A binder for this site on a bacterial cupin faces mixed chemistry: β-strands that place polar and charged side chains among hydrophobic ones, and a neighbouring loop carrying proline, phenylalanine and histidines. All structures and outcomes here are computed predictions, and no binding has been measured.

Target sequence: MSTISSTTIDLQAQRSELHDALNLTGAEISVNNLPAGAAVPFVHSHKNNEEIYMVLQGRGEAWVDGTVHELHTGSCLKIGTGAARAIRAAEDSALSFVCVQVKEGSLEGYTMSDAELVKPENGPSWLA

Starting minibinder sequence: SLTPEEAREVDALAEEVAEILADEDPDEDAIRSVVRRFVARFGDSLAALTRILAYVYKREPDNMGKFLPVLNEELEKGHPATADTLKIMQI

Predicted structure:
Amino acid sequence: MSTISSTTIDLQAQRSELHDALNLTGAEISVNNLPAGAAVPFVHSHKNNEEIYMVLQGRGEAWVDGTVHELHTGSCLKIGTGAARAIRAAEDSALSFVCVQVKEGSLEGYTMSDAELVKPENGPSWLA
Amino acid sequence: SLTPEEAREVDALAEEVAEILADEDPDEDAIRSVVRRFVARFGDSLAALTRILAYVYKREPDNMGKFLPVLNEELEKGHPATADTLKIMQI
Repeated sequence: MSTISSTTIDLQAQRSELHDALNLTGAEISVNNLPAGAAVPFVHSHKNNEEIYMVLQGRGEAWVDGTVHELHTGSCLKIGTGAARAIRAAEDSALSFVCVQVKEGSLEGYTMSDAELVKPENGPSWLA
Repeated sequence: SLTPEEAREVDALAEEVAEILADEDPDEDAIRSVVRRFVARFGDSLAALTRILAYVYKREPDNMGKFLPVLNEELEKGHPATADTLKIMQI
């Protein structure tokens, strides 16, 4: 397996999925565009994964366990395992968002607590 | 949006799916046959997709797991935008 995977997605496509495109091992990441007025007509939950929603553009709502959470550009929302949820775009606005699905509790360290400085023989040119 | 005639057609197809799902051991081939008719007529319609999902969910919420995969598969064959919307709905 290679140590790097890369792709380019069309942010205007209705849905782009990164798990298979980048051969991810710990998450699914999708970029999603719900057209204005689109509403999920059922309620569901997830057994193992928490979900993080990051709204890139637009307005909508998330219903989670009986409470409505308004969504707008810049909204970030985490929905835990077992929580009942449904989302919708506003009647007059599309909703564009990133969704990250990751196993609850799987993060092992972050930022500098997981990092190790290295010194390659021929480093990036901008470090010369 | 759907015309009243289109809405009645969607509801009739949804009722067929719901009746099959109500069986103790729903016949997947029967579900697929109805889904193929739905997709052939309404495969590019978000309003129809939303309507059939709402209808079947109301009637047979516990059996959506036997309906949704078949609907995904048939939509993917010729209606990728609608299939993508259905995947978003299942996030």

Initially, binder helix 3 rests against target Ala38, Pro41 and Phe42. Helix 5 runs from target Gln14 and Arg15 to the same loop, and the binder's last residue reaches target His44 and His46. Each candidate is built from and compared with the reference, the best design so far.

## Candidate 1

Carrying A54G and I91N, the binder is predicted to interact with the target far more strongly than the starting design does. Position 54 only grazes target Pro41 either way. Binder Ile91 lies against target Arg15, Phe97 and Cys99; Asn91 gives up Phe97 but hydrogen-bonds to Arg15 and Asn32, retaining Cys99 and the backbone hydrogen bonds to His44 and His46. An amide plausibly suits these polar neighbours better, although neither substitution is tested alone. Both are carried forward.

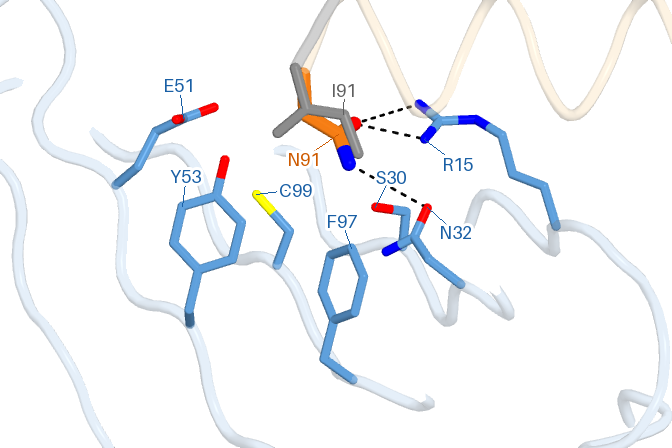
I91N, with the old side chain gray, the new one orange, and target residues including Arg15, Asn32 and Cys99 blue. Dashes in these pictures mark polar contacts in a single prediction; the text goes by what most predictions agree on, which may be fewer bonds.

## Candidate 2

Once A81S and M89V are made, the binder is expected to grip far more loosely than the reference. Binder Ser81 adds a hydrogen bond to target Gln14. However, Met89 spans target Val40, Pro41 and Phe42, whereas the shorter valine reaches only Val40, and binder Asn91 loses its bond to Asn32. These losses may outweigh the gain.

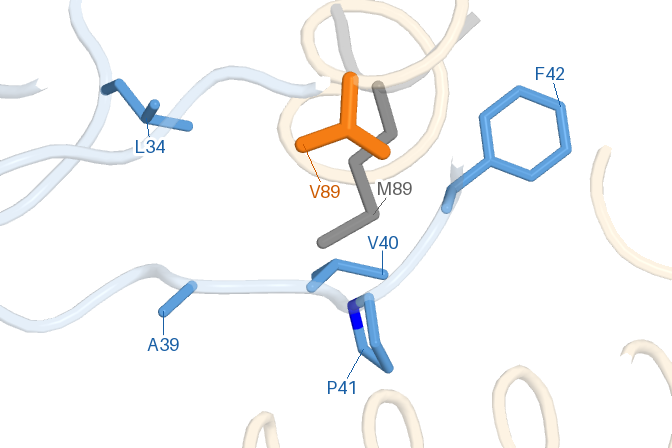
M89V beside target Val40, Pro41 and Phe42.

## Candidate 3

With A81S and T85N, predicted binding is about unchanged, and the reference stays. Binder Thr85 hydrogen-bonds to target Gln14; Asn85 merely brushes it, while Ser81 bonds to it. Tolerance of A81S here points to M89V as the likelier liability in candidate 2.

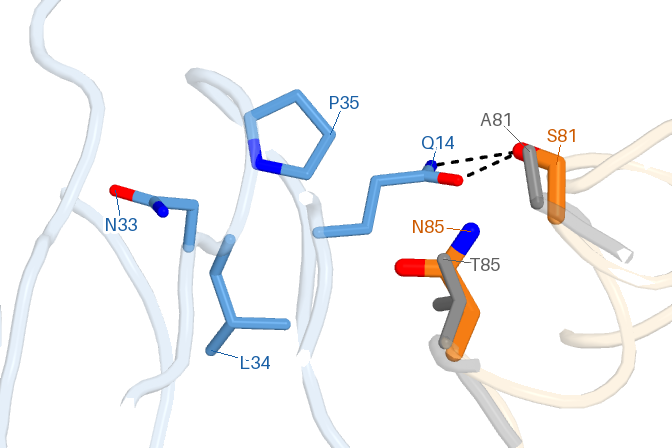
T85N and A81S near target Gln14, Leu34 and Pro35.

## Candidate 4

Carrying L53H, T85V, K87F and I88M, the binder forms a far weaker modelled interaction than the reference. No reliable bound arrangement emerges, so contacts cannot identify the cause. One suspect is the replacement of binder Ile88, which nestles among target Gln14, Arg15, Asn32, Leu34 and Phe97.

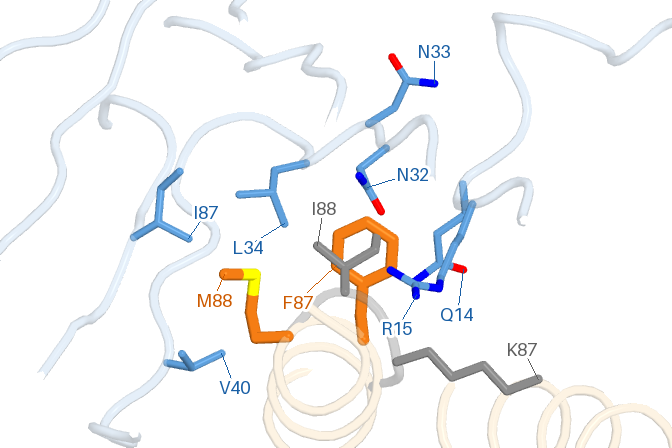
I88M and K87F with target Arg15, Asn32 and Leu34.

## Candidate 5

After G54S, A81K, M89N and Q90M, the predicted grip is much looser. Binder Asn89 keeps target Val40 but loses Pro41 and Phe42, again suggesting that a short side chain cannot cover this hydrophobic stretch. Binder Leu53 also shifts from Pro41 to Phe42, and a new salt bridge between binder Lys87 and target Glu17 does not rescue the candidate.

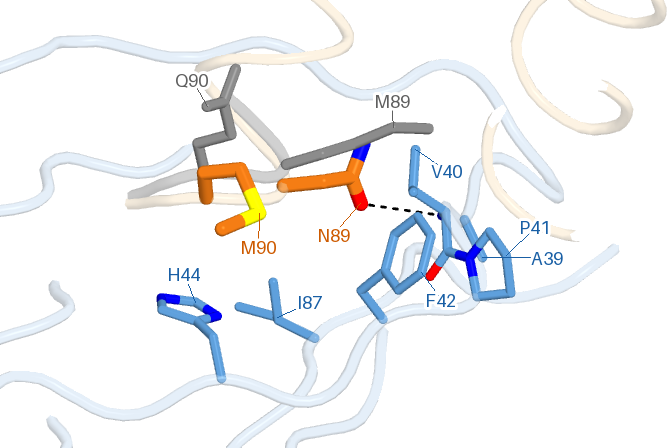
M89N and Q90M beside target Val40, Pro41, Phe42 and His44.

## Candidate 6

With Y57F, D84N, T85E and K87L, computed binding is greatly impaired. Binder Phe57 keeps target Phe42 and adds Val43, while positions 84 and 87 keep their partners. Glu85 loses threonine's hydrogen bond to target Gln14, but so does Asn85 in candidate 3, so the contacts leave this drop largely unexplained.

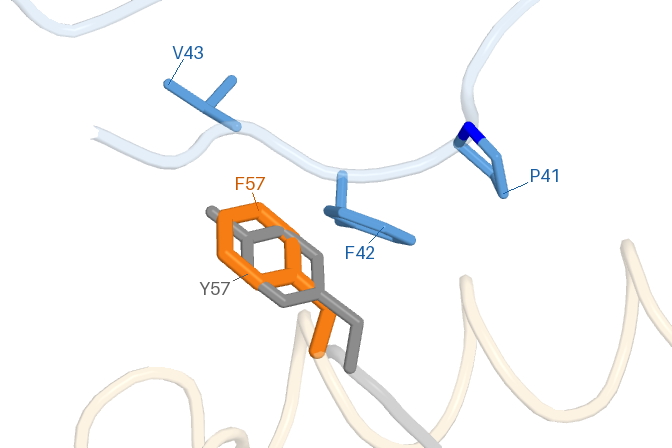
Y57F beside target Pro41, Phe42 and Val43.

## Candidate 7

Carrying A81L, K87P, I88T and N91S, the binder has a far weaker predicted interaction, and its placement is uncertain. Proline may disrupt helix 5, threonine offers less hydrophobic surface than Ile88, and serine may be too short to reproduce Asn91's bonds to target Arg15 and Asn32.

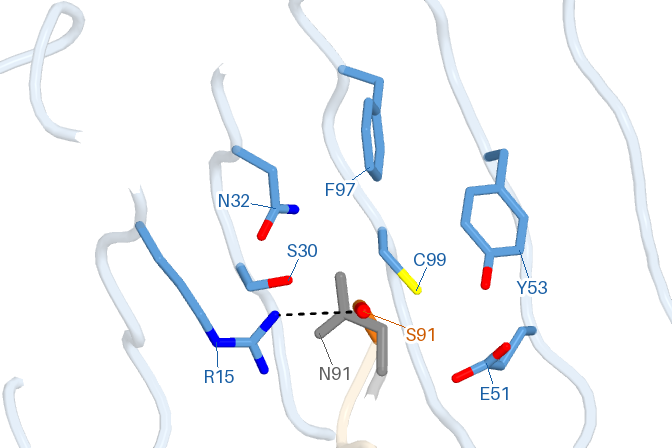
N91S with target Arg15, Asn32 and Cys99.

## Candidate 8

Once L53W, I88F, M89A and N91G are made, the binder is expected to hold far more loosely, with no dependable bound geometry. Large rings may crowd the space at binder positions 53 and 88, while alanine and glycine remove the groups that cover the target loop and hydrogen-bond to its strands.

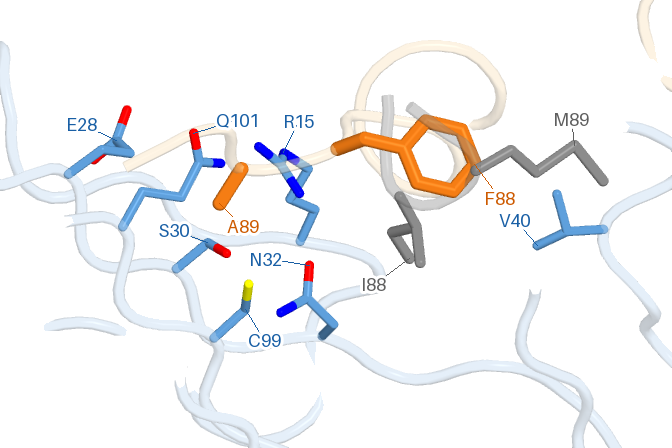
I88F and M89A, laid onto the earlier design's pose, with target Arg15, Asn32 and Val40.

## Candidate 9

With D84Q and I88Y, predicted binding falls far below the reference. Binder Tyr88 retains target Asn32 and Leu34 but loses Gln14, Arg15 and Phe97. Gln14 also loses its packing with binder position 84 and its backbone bond with Ala81. The bulky ring may prevent helix 5 from seating closely.

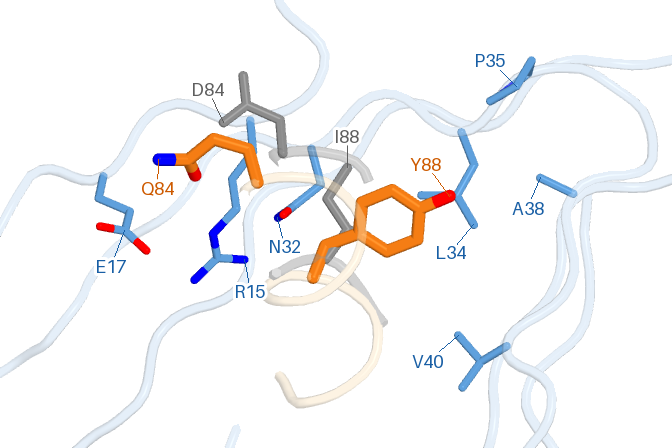
I88Y and D84Q near target Arg15, Asn32 and Leu34.

## Candidate 10

Carrying G54L, A81S, T85S and Q90M, the binder forms a modelled interaction that roughly matches the reference, which is retained. Binder Leu54 now rests on target Pro41, and both serines hydrogen-bond to Gln14. Met90 lies against target Phe42 and makes a backbone bond to His44, where Gln90 only skims both. Added contacts thus need not improve predicted binding.

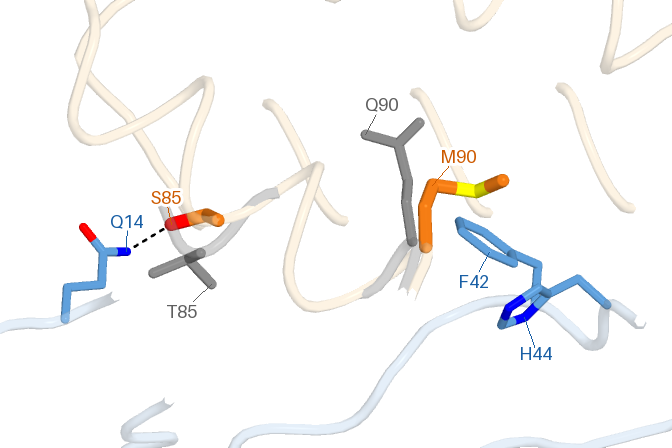
Q90M and T85S with target Gln14, Phe42 and His44.

## Candidate 11

After D84L, I88Y, M89Y and N91V, the computed grip is far looser, and the binder cannot be placed reliably. Adjacent tyrosines may be too bulky for helix 5's contact face, and valine cannot supply Asn91's side-chain hydrogen bonds.

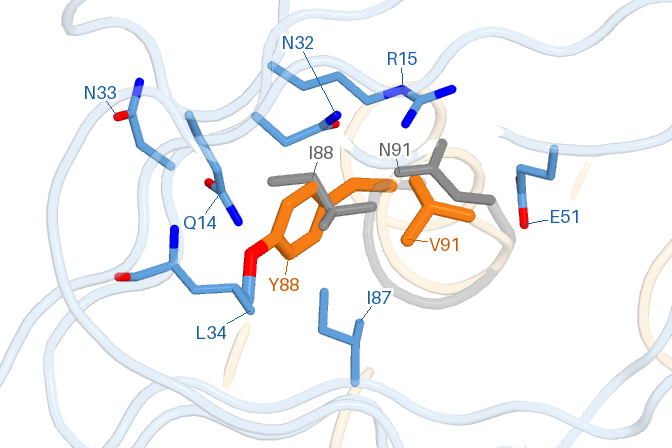
N91V and I88Y with target Arg15, Asn32 and Leu34.

## Candidate 12

With D84S, K87Y, I88S and Q90H, predicted binding is severely impaired. Binder Ser88 hydrogen-bonds to target Asn32 but loses isoleucine's other partners, and binder Met89 slips off target Pro41 and Phe42. The polar gain appears to be poor compensation for the lost packing.

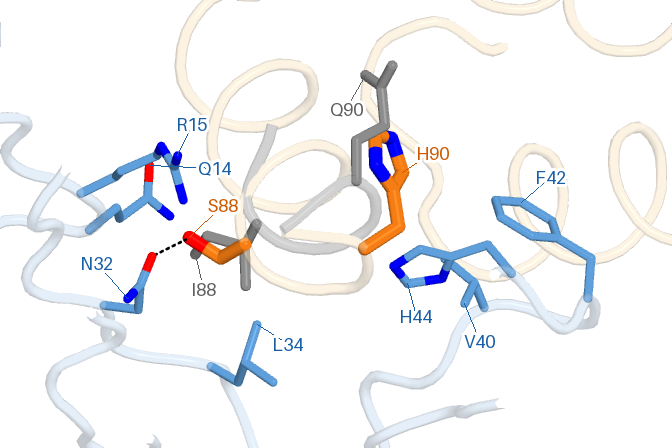
I88S and Q90H near target Asn32, Leu34, Phe42 and His44.

## Candidate 13

Carrying G54N, D84E, I88M and Q90N, the binder is predicted to interact far more weakly, with no trustworthy geometry to interpret. As in candidate 4, flexible methionine may fit less well than branched isoleucine at binder position 88, though the accompanying substitutions could also be responsible.

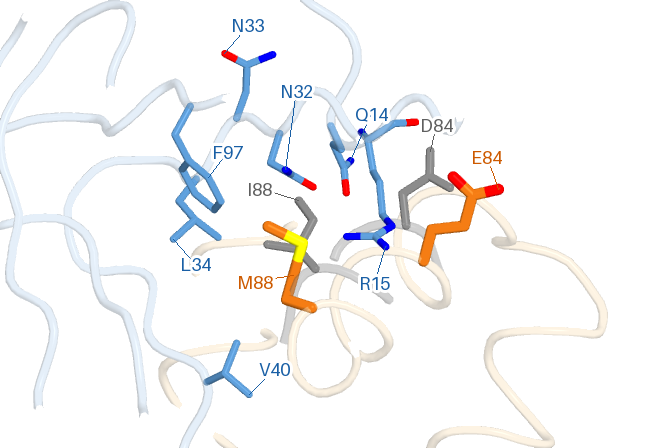
I88M and D84E with target Gln14, Arg15, Leu34 and Phe97.

## Candidate 14

Once N63K, A81E, D84N and Q90M are made, the binder is expected to grip more tightly than the reference, and all four are carried forward. Binder Met90 gains packing against target Phe42 and a backbone bond to His44. Positions 81 and 84 keep their contacts, and position 63 has no lasting target partner before or after. Met90 makes the same contacts in candidate 10 without a net benefit, so they do not fully explain the improvement.

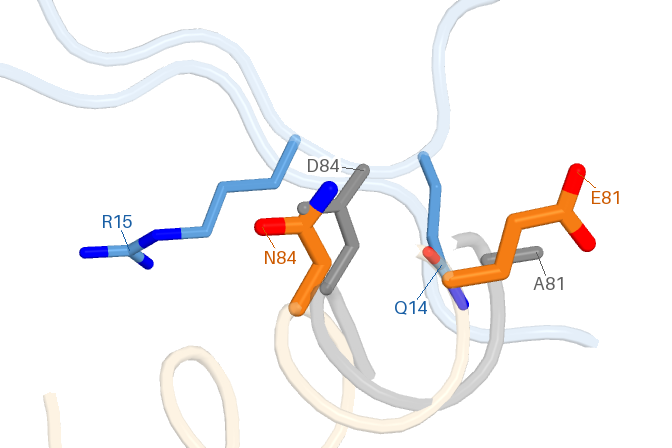
D84N and A81E beside target Gln14 and Arg15.

## Candidate 15

With L46I, E81L, K87E and N91K, modelled binding is far poorer than in the new reference, and no reliable complex is obtained. Lysine at binder position 91 would put a long, positive side chain beside target Arg15, plausibly exchanging a hydrogen bond for repulsion.

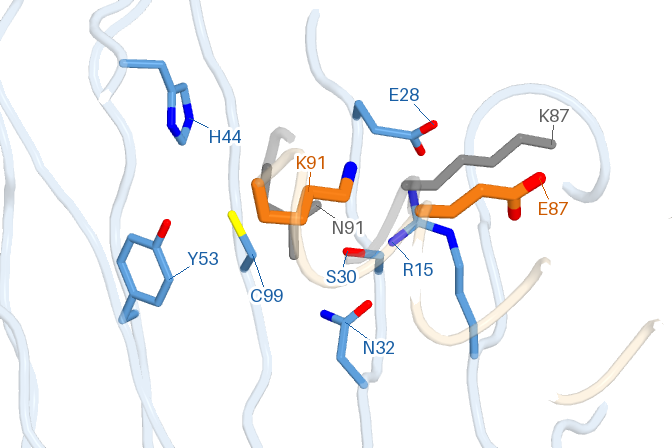
N91K and K87E with target Arg15, Asn32 and His44.

## Candidate 16

Carrying L46A, P80E, T85V and K87R, the binder has a predicted interaction about equal to the reference, which stays. Binder positions 46 and 80 lose only glancing contacts, and Arg87 lies against target Arg15 as lysine does. Val85 gives up the hydrogen bond to target Gln14, suggesting that it is dispensable.

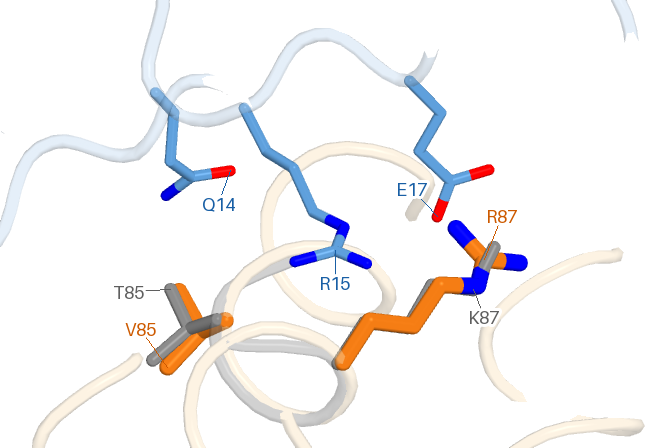
K87R and T85V near target Gln14, Arg15 and Glu17.

## Candidate 17

After T85D, K87A, I88L and M89L, the predicted grip is much looser. Binder Leu89 preserves methionine's loop contacts, and Ala87 still touches target Arg15. Leu88 keeps target Asn32 and Leu34 but loses Gln14 and Arg15, while Asp85 loses the bond to Gln14. Shape may matter as well as hydrophobicity at position 88, although its effect is not isolated.

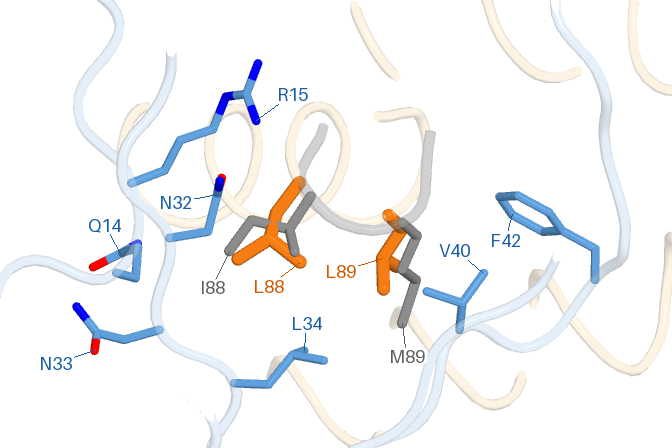
I88L and M89L with target Asn32, Leu34, Val40 and Phe42.

## What the predictions favor

The best design is candidate 14, which carries A54G, N63K, A81E, D84N, Q90M and I91N. It is predicted to bind far better than the start, with a confidently modelled interface.

Final sequence: SLTPEEAREVDALAEEVAEILADEDPDEDAIRSVVRRFVARFGDSLAALTRILGYVYKREPDKMGKFLPVLNEELEKGHPETANTLKIMMN

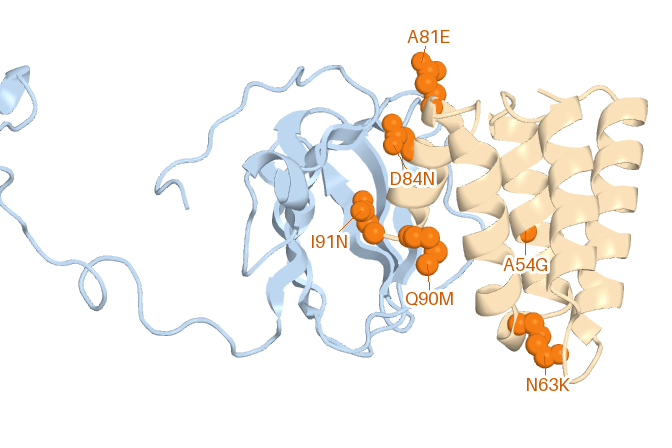
The final complex, with the target pale blue, the binder pale orange and side chains that differ from the start as orange spheres.

The predictions favor an interface centred on the binder's C-terminal end: branched, hydrophobic isoleucine at 88 against target Arg15, Asn32 and Leu34; a long nonpolar side chain such as methionine at 89 across target Val40, Pro41 and Phe42; and a compact amide at 91 bonding to target Arg15 and Asn32. Binder Thr50, Leu53, Tyr57 and Met90 add cover around Pro41 and Phe42, while backbone hydrogen bonds engage target His44 and His46. Binder positions 46, 54, 80, 81 and 85 accept some variety.

Because substitutions always come in groups, the cautions are inferences. The predictions argue against replacing Ile88 or Asn91, shortening Met89, or placing large aromatic rings at 88 and 89. Acidic residues at 85 and loss of the positive charge at 87 also appear only in candidates with far weaker predicted binding.